Tuning an antibody Fv against a bacterial histidine kinase

The target, a bacterial histidine kinase: MPRISDKVATAVYRITQESLTNVARHSGASRVDVFLRADDGALLLTVEDDGRGFDPDRLGESGGLGVIGMRERASLIGGTLSIGSRPGGGVRIDLNVPLDVAQGEPA

The starting antibody Fv: VH: EVQLQQSGAELVKPGASVKLSCKASGYTFTEYYLHWVKQRPGRGLEWIGRINPRNGEAKYNLKFKSKATLTVDKPSSTAYMQLSSLTSEDSAVYYCARLSSDYRNPSSYWGQGTTLTVSS VL: QAVVTQESALTTSPGETVTLTCRSSTGAITTSNYVNWVQEKPRHLFTGLIGGTSNRIPGVPARFSGSLIGNKAALTITGAQTEDEAIYFCALRTEDTLVFGGGTKLTVL

The starting binder sits on a target loop running from F54 to L59, and also reaches I83, G88 and G89. Binder residues are marked heavy-chain or light-chain, and unmarked residues are the target's. Numbering is sequential along each chain. All structures and binding effects here are computed estimates that experiments would have to confirm.

1. Heavy-chain L99, in CDR-H3, only grazes D57. Briefly: heavy-chain L99D and predicted binding? Result: Impairs it. The variant cannot be placed reliably on the target, so its contacts are unknown. A new negative charge beside D57 plausibly repels it. The starting design remains the running best.

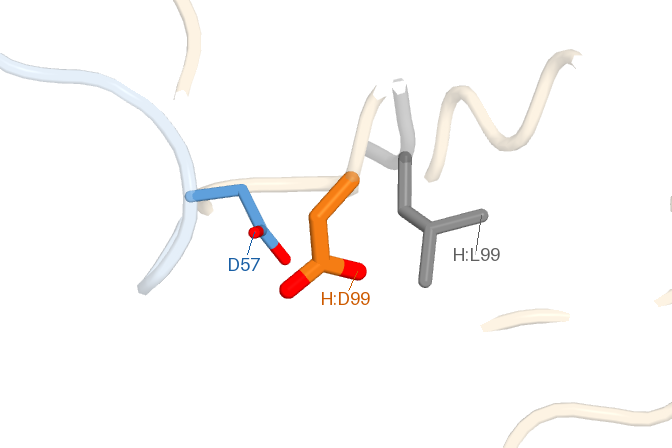
Heavy-chain L99D overlaid on the earlier pose near D57, with the old side chain gray, the new one orange and the target blue. Dashes in these pictures mark polar contacts in a single prediction; the text goes by what most predictions agree on, which may be fewer bonds.

2. Heavy-chain S101 makes a backbone hydrogen bond to D55, and light-chain Y34 rests against F54 and P56. Say we engineer in heavy-chain S101H and light-chain Y34A: gain, loss, or no real change? Result: A predicted gain, and both swaps carry forward. The histidine keeps the backbone bond, lies along D55, P56 and D57, and hydrogen-bonds to D57, while the alanine makes only glancing contacts. The binder shifts, letting light-chain T31 bond to R86 and G89. Either the fuller loop contact or the room left by the tyrosine could be responsible.

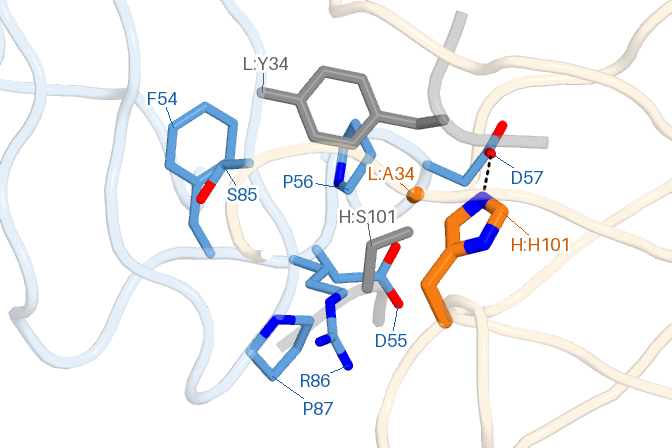
Heavy-chain S101H and light-chain Y34A, with F54 to D57 and S85 to P87.

3. Light-chain T94, in CDR-L3, brushes P56, S82 and I83. Does light-chain T94I give better affinity than the running best has? Result: No, far poorer predicted affinity. No dependable pose emerges to explain why. The larger side chain, lacking a hydroxyl, may disturb the shape of CDR-L3.

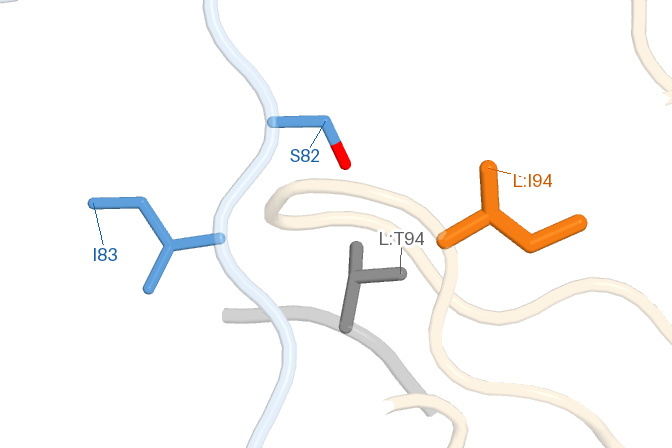
Light-chain T94I overlaid on the earlier pose, beside S82 and I83.

4. Heavy-chain L99 now lies against D57. Light-chain E95 hydrogen-bonds to S62, forms a salt bridge with R71, and meets I83 through packing and a backbone bond. Rate heavy-chain L99F with light-chain E95M: helps, hurts, or neutral? Result: Helps, by prediction, and both swaps are kept. The phenylalanine hardly reaches D57. The methionine retains the backbone bond and settles against S62, V67 and I83. Nonpolar contact may be worth more here than the salt bridge, though this step cannot separate the swaps.

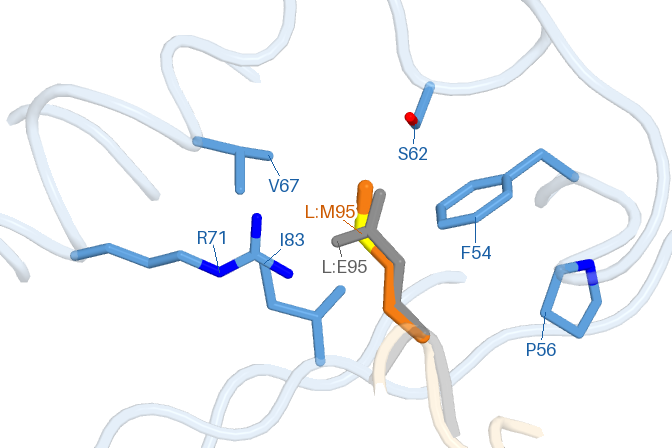
Light-chain E95M among S62, V67, R71 and I83.

5. Heavy-chain H101 lines D55 to D57, and light-chain M95 touches S62, V67 and I83. In what direction, if any, would heavy-chain H101S with light-chain M95E move binding? Result: Downward, as computed. The serine keeps only the backbone bond to D55, and the glutamate regains R71 but leaves V67. The restored salt bridge apparently cannot repay the lost contacts.

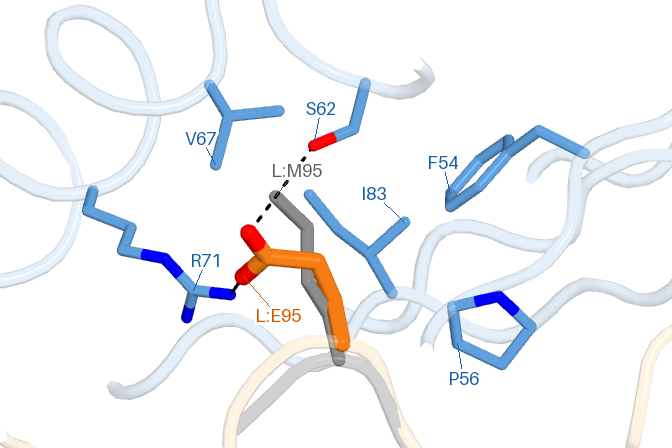
Light-chain M95E among S62, V67, R71 and I83.

6. Heavy-chain Y32 leans on R58, and heavy-chain S100 hydrogen-bonds to D55. What do heavy-chain Y32F and S100T do to binding? Result: They leave predicted binding about unchanged, and neither is kept. The phenylalanine still meets R58, suggesting that the ring suffices. The threonine loses the D55 bond at no evident net cost.

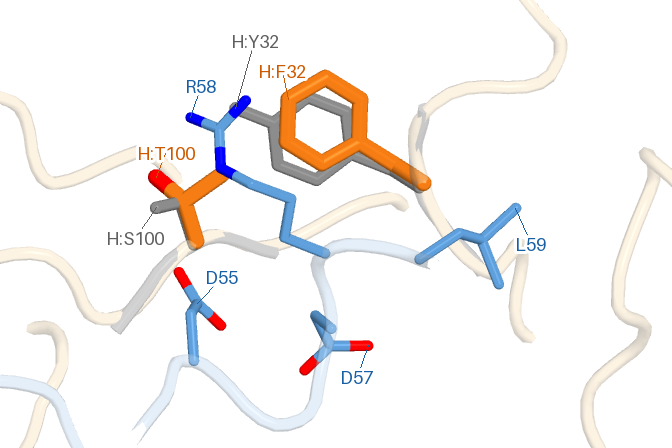
Heavy-chain Y32F and S100T near D55 and R58.

7. Heavy-chain Y33 covers P56, D57 and L59, with a backbone bond to D57, while light-chain T94 skims P56, S82 and I83. Briefly: heavy-chain Y33M plus light-chain T94P, and predicted binding? Result: Impairs it greatly. The methionine loses P56, the proline grazes only I83, and light-chain S32 loses some contact with E48 and G89. Removing the ring, constraining CDR-L3, or both may unsettle the fit.

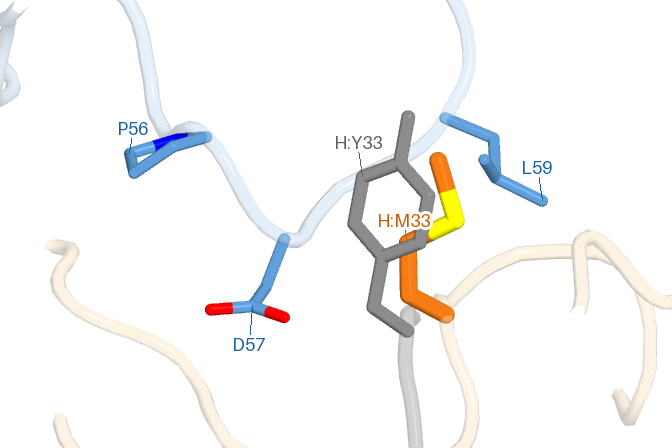
Heavy-chain Y33M beside P56, D57 and L59.

8. Light-chain T94 sits at the edge of P56, S82 and I83, and light-chain M95 rests on S62, V67 and I83. Say we introduce light-chain T94S and M95E: gain, loss, or no real change? Result: A large predicted loss. The serine has no lasting contact, and the glutamate pairs with R71 but lacks the backbone bond to I83. Threonine may help position its neighbor, which would fit the poor showing of isoleucine and proline too.

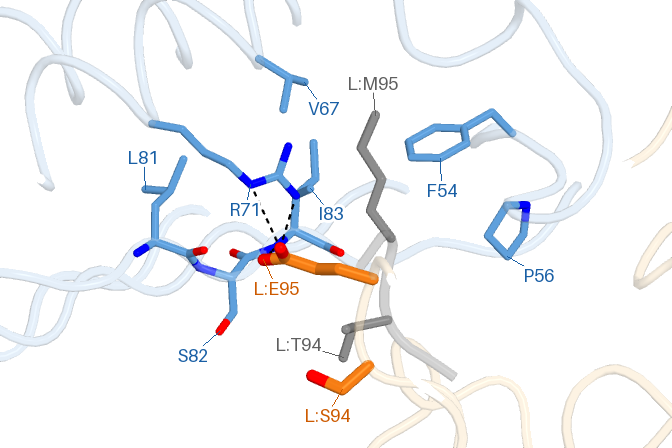
Light-chain T94S and M95E near P56, V67, R71 and I83.

9. Light-chain S32, in CDR-L1, nestles against E48, V91 and R92, hydrogen-bonding to E48 and the backbones of S85 and G89. Does light-chain S32L give better affinity than the running best has? Result: No, much poorer modelled affinity. Leucine keeps the packing but drops the E48 and G89 bonds, and light-chain A28, T30 and T31 lose bonds too. Nonpolar contact seems a poor substitute for this polar network.

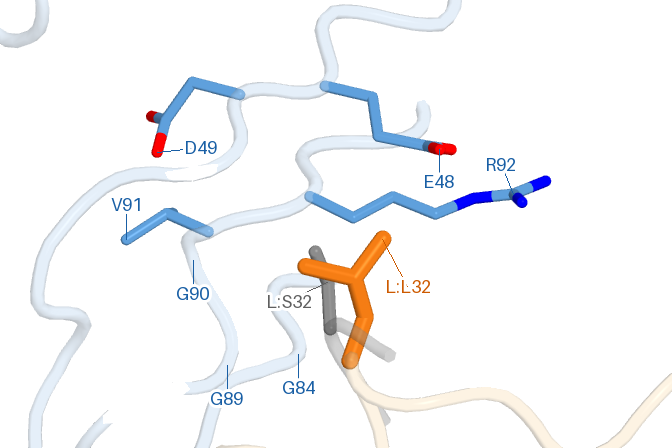
Light-chain S32L among E48, G89, V91 and R92.

10. Heavy-chain H101 spans D55 to D57, and light-chain M95 contacts S62, V67 and I83. Rate heavy-chain H101T with light-chain M95E: helps, hurts, or neutral? Result: Hurts badly, by prediction. The threonine bonds to D55 but gives up the loop packing and the D57 bond, while the glutamate trades V67 for R71. Those losses probably matter, but they do not explain why the drop exceeds that of step 5.

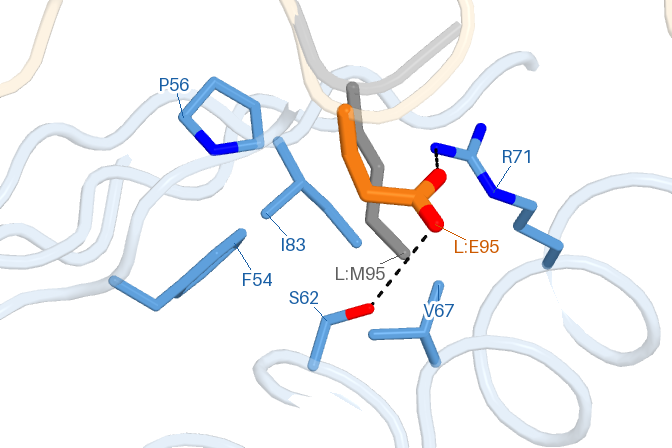
Light-chain M95E with F54, S62, V67, R71 and I83.

11. Light-chain A28 makes a backbone bond to R92, and light-chain S32 bonds to E48, S85 and G89. In what direction, if any, would light-chain A28K and S32D move binding? Result: Downward, as modelled. The lysine loses the R92 bond, the aspartate sits close to E48, and light-chain T30 releases E48. Each swap brings like charges together, so either could contribute.

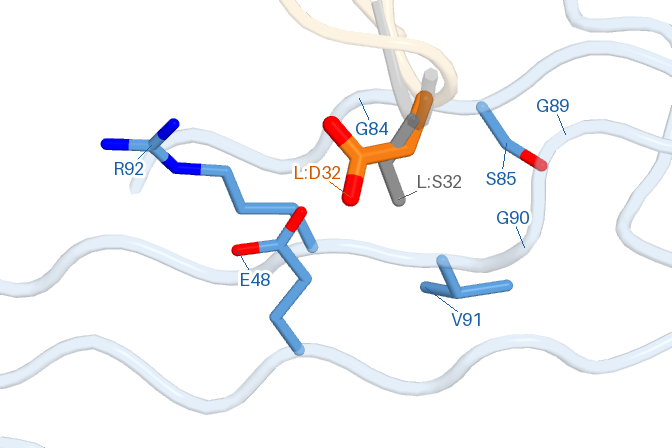
Light-chain S32D beside E48, S85, G89 and R92.

12. Light-chain S32 still fits against E48, V91 and R92 within its hydrogen-bond network. What does light-chain S32Y do to binding? Result: It leaves computed binding about the same and is not kept. Several CDR-L1 bonds disappear, but the tyrosine spreads over E48 and G89 to R92 and bonds to the backbone of D49. That new bond may provide compensation that leucine cannot, so bulk alone seems not to be the obstacle.

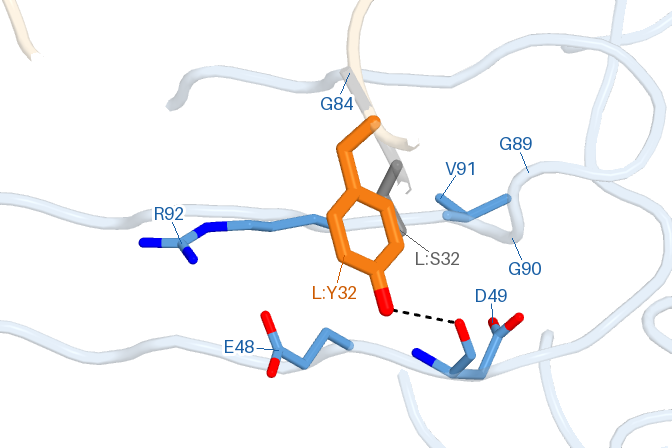
Light-chain S32Y with E48, D49 and G89 to R92.

13. Light-chain R93, in CDR-L3, lies across P56 and D57, bonding to the backbone of P56 and forming a salt bridge with D57. Briefly: light-chain R93S and predicted binding? Result: Impairs it severely. The variant has no trustworthy pose. Serine lacks both the reach and the charge of arginine, so D57 probably loses an important partner.

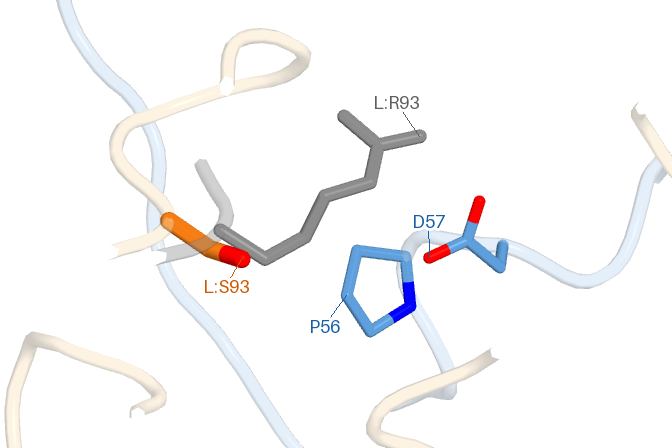
Light-chain R93S overlaid on the earlier pose, beside P56 and D57.

14. Heavy-chain N52, in CDR-H2, touches L59, and heavy-chain F99 just reaches D57. Say we make heavy-chain N52S and F99L: gain, loss, or no real change? Result: No real change is predicted, and the running best stands. The serine only brushes L59, as the leucine does D57. This hints, without proving it, that light-chain M95 is the more useful half of step 4.

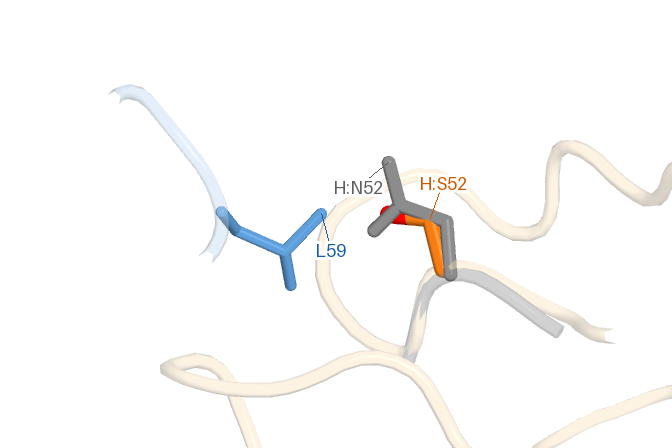
Heavy-chain N52S next to L59.

15. Light-chain T31, in CDR-L1, bonds to R86 and G89 and rests against G89. Does light-chain T31H give better affinity than the running best has? Result: Yes, better predicted affinity, and the swap is kept. Both bonds survive, and the histidine now lies against E48 and D50. Its polar ring probably suits this acidic patch, which the shorter threonine does not cover.

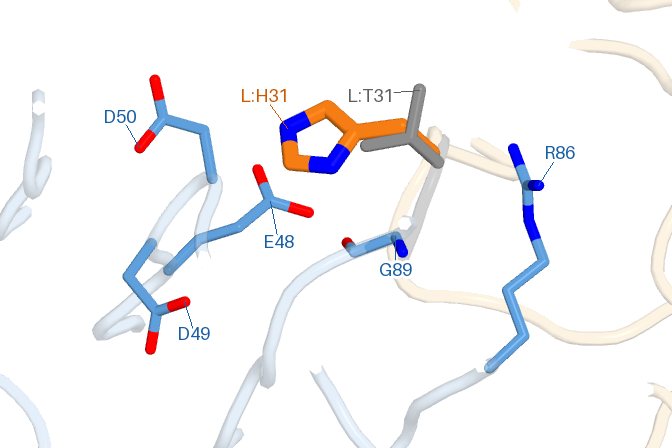
Light-chain T31H near E48, D50, R86 and G89.

16. Heavy-chain H35, in CDR-H1, hydrogen-bonds to D57. Rate heavy-chain H35V: helps, hurts, or neutral? Result: Hurts greatly, by prediction. No reliable placement is found. Valine's side chain cannot donate a hydrogen bond, so it likely leaves the charge on D57 less well satisfied.

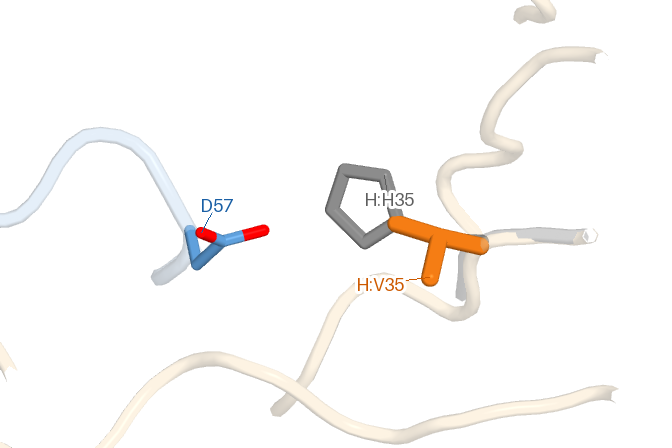
Heavy-chain H35V overlaid on the earlier pose near D57.

The best design overall carries heavy-chain L99F and S101H with light-chain T31H, Y34A and E95M. It is predicted to bind far better than the start, with moderate confidence in the modelled interface.

Its sequence: VH: EVQLQQSGAELVKPGASVKLSCKASGYTFTEYYLHWVKQRPGRGLEWIGRINPRNGEAKYNLKFKSKATLTVDKPSSTAYMQLSSLTSEDSAVYYCARFSHDYRNPSSYWGQGTTLTVSS VL: QAVVTQESALTTSPGETVTLTCRSSTGAITHSNAVNWVQEKPRHLFTGLIGGTSNRIPGVPARFSGSLIGNKAALTITGAQTEDEAIYFCALRTMDTLVFGGGTKLTVL

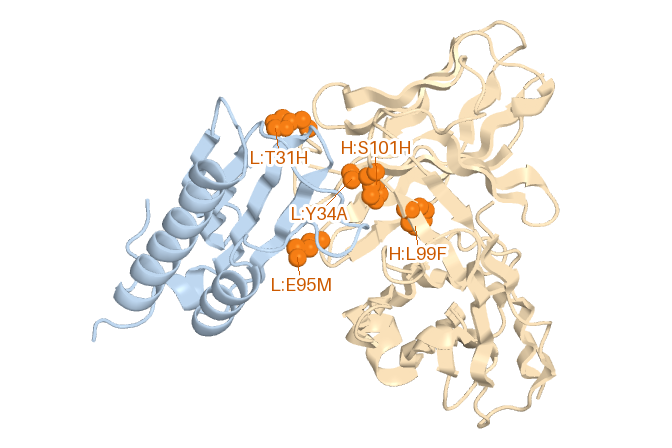
The final complex, with the target pale blue, the binder pale orange and the side chains changed from the start as orange spheres.

The predictions favor a binder that surrounds D57 with hydrogen-bond donors and positive charge, supplied here by heavy-chain H35 and H101 and light-chain R93. Aromatic rings at heavy-chain 32 and 33 cover the loop from P56 to L59. The better designs also place methionine at light-chain 95 against V67 and I83, and alanine at light-chain 34, though neither these nor heavy-chain H101 are tested alone. Near E48, the predictions favor histidine at light-chain 31 and a neutral hydrogen-bonding side chain, serine or tyrosine, at light-chain 32.

They disfavor removing the partners of D57, placing acids beside D57 or E48, putting leucine at light-chain 32, and replacing light-chain T94, despite how little it touches the target. Conservative swaps at heavy-chain 32, 52 and 100 appear tolerated in the pairs tried, but bring no predicted gain.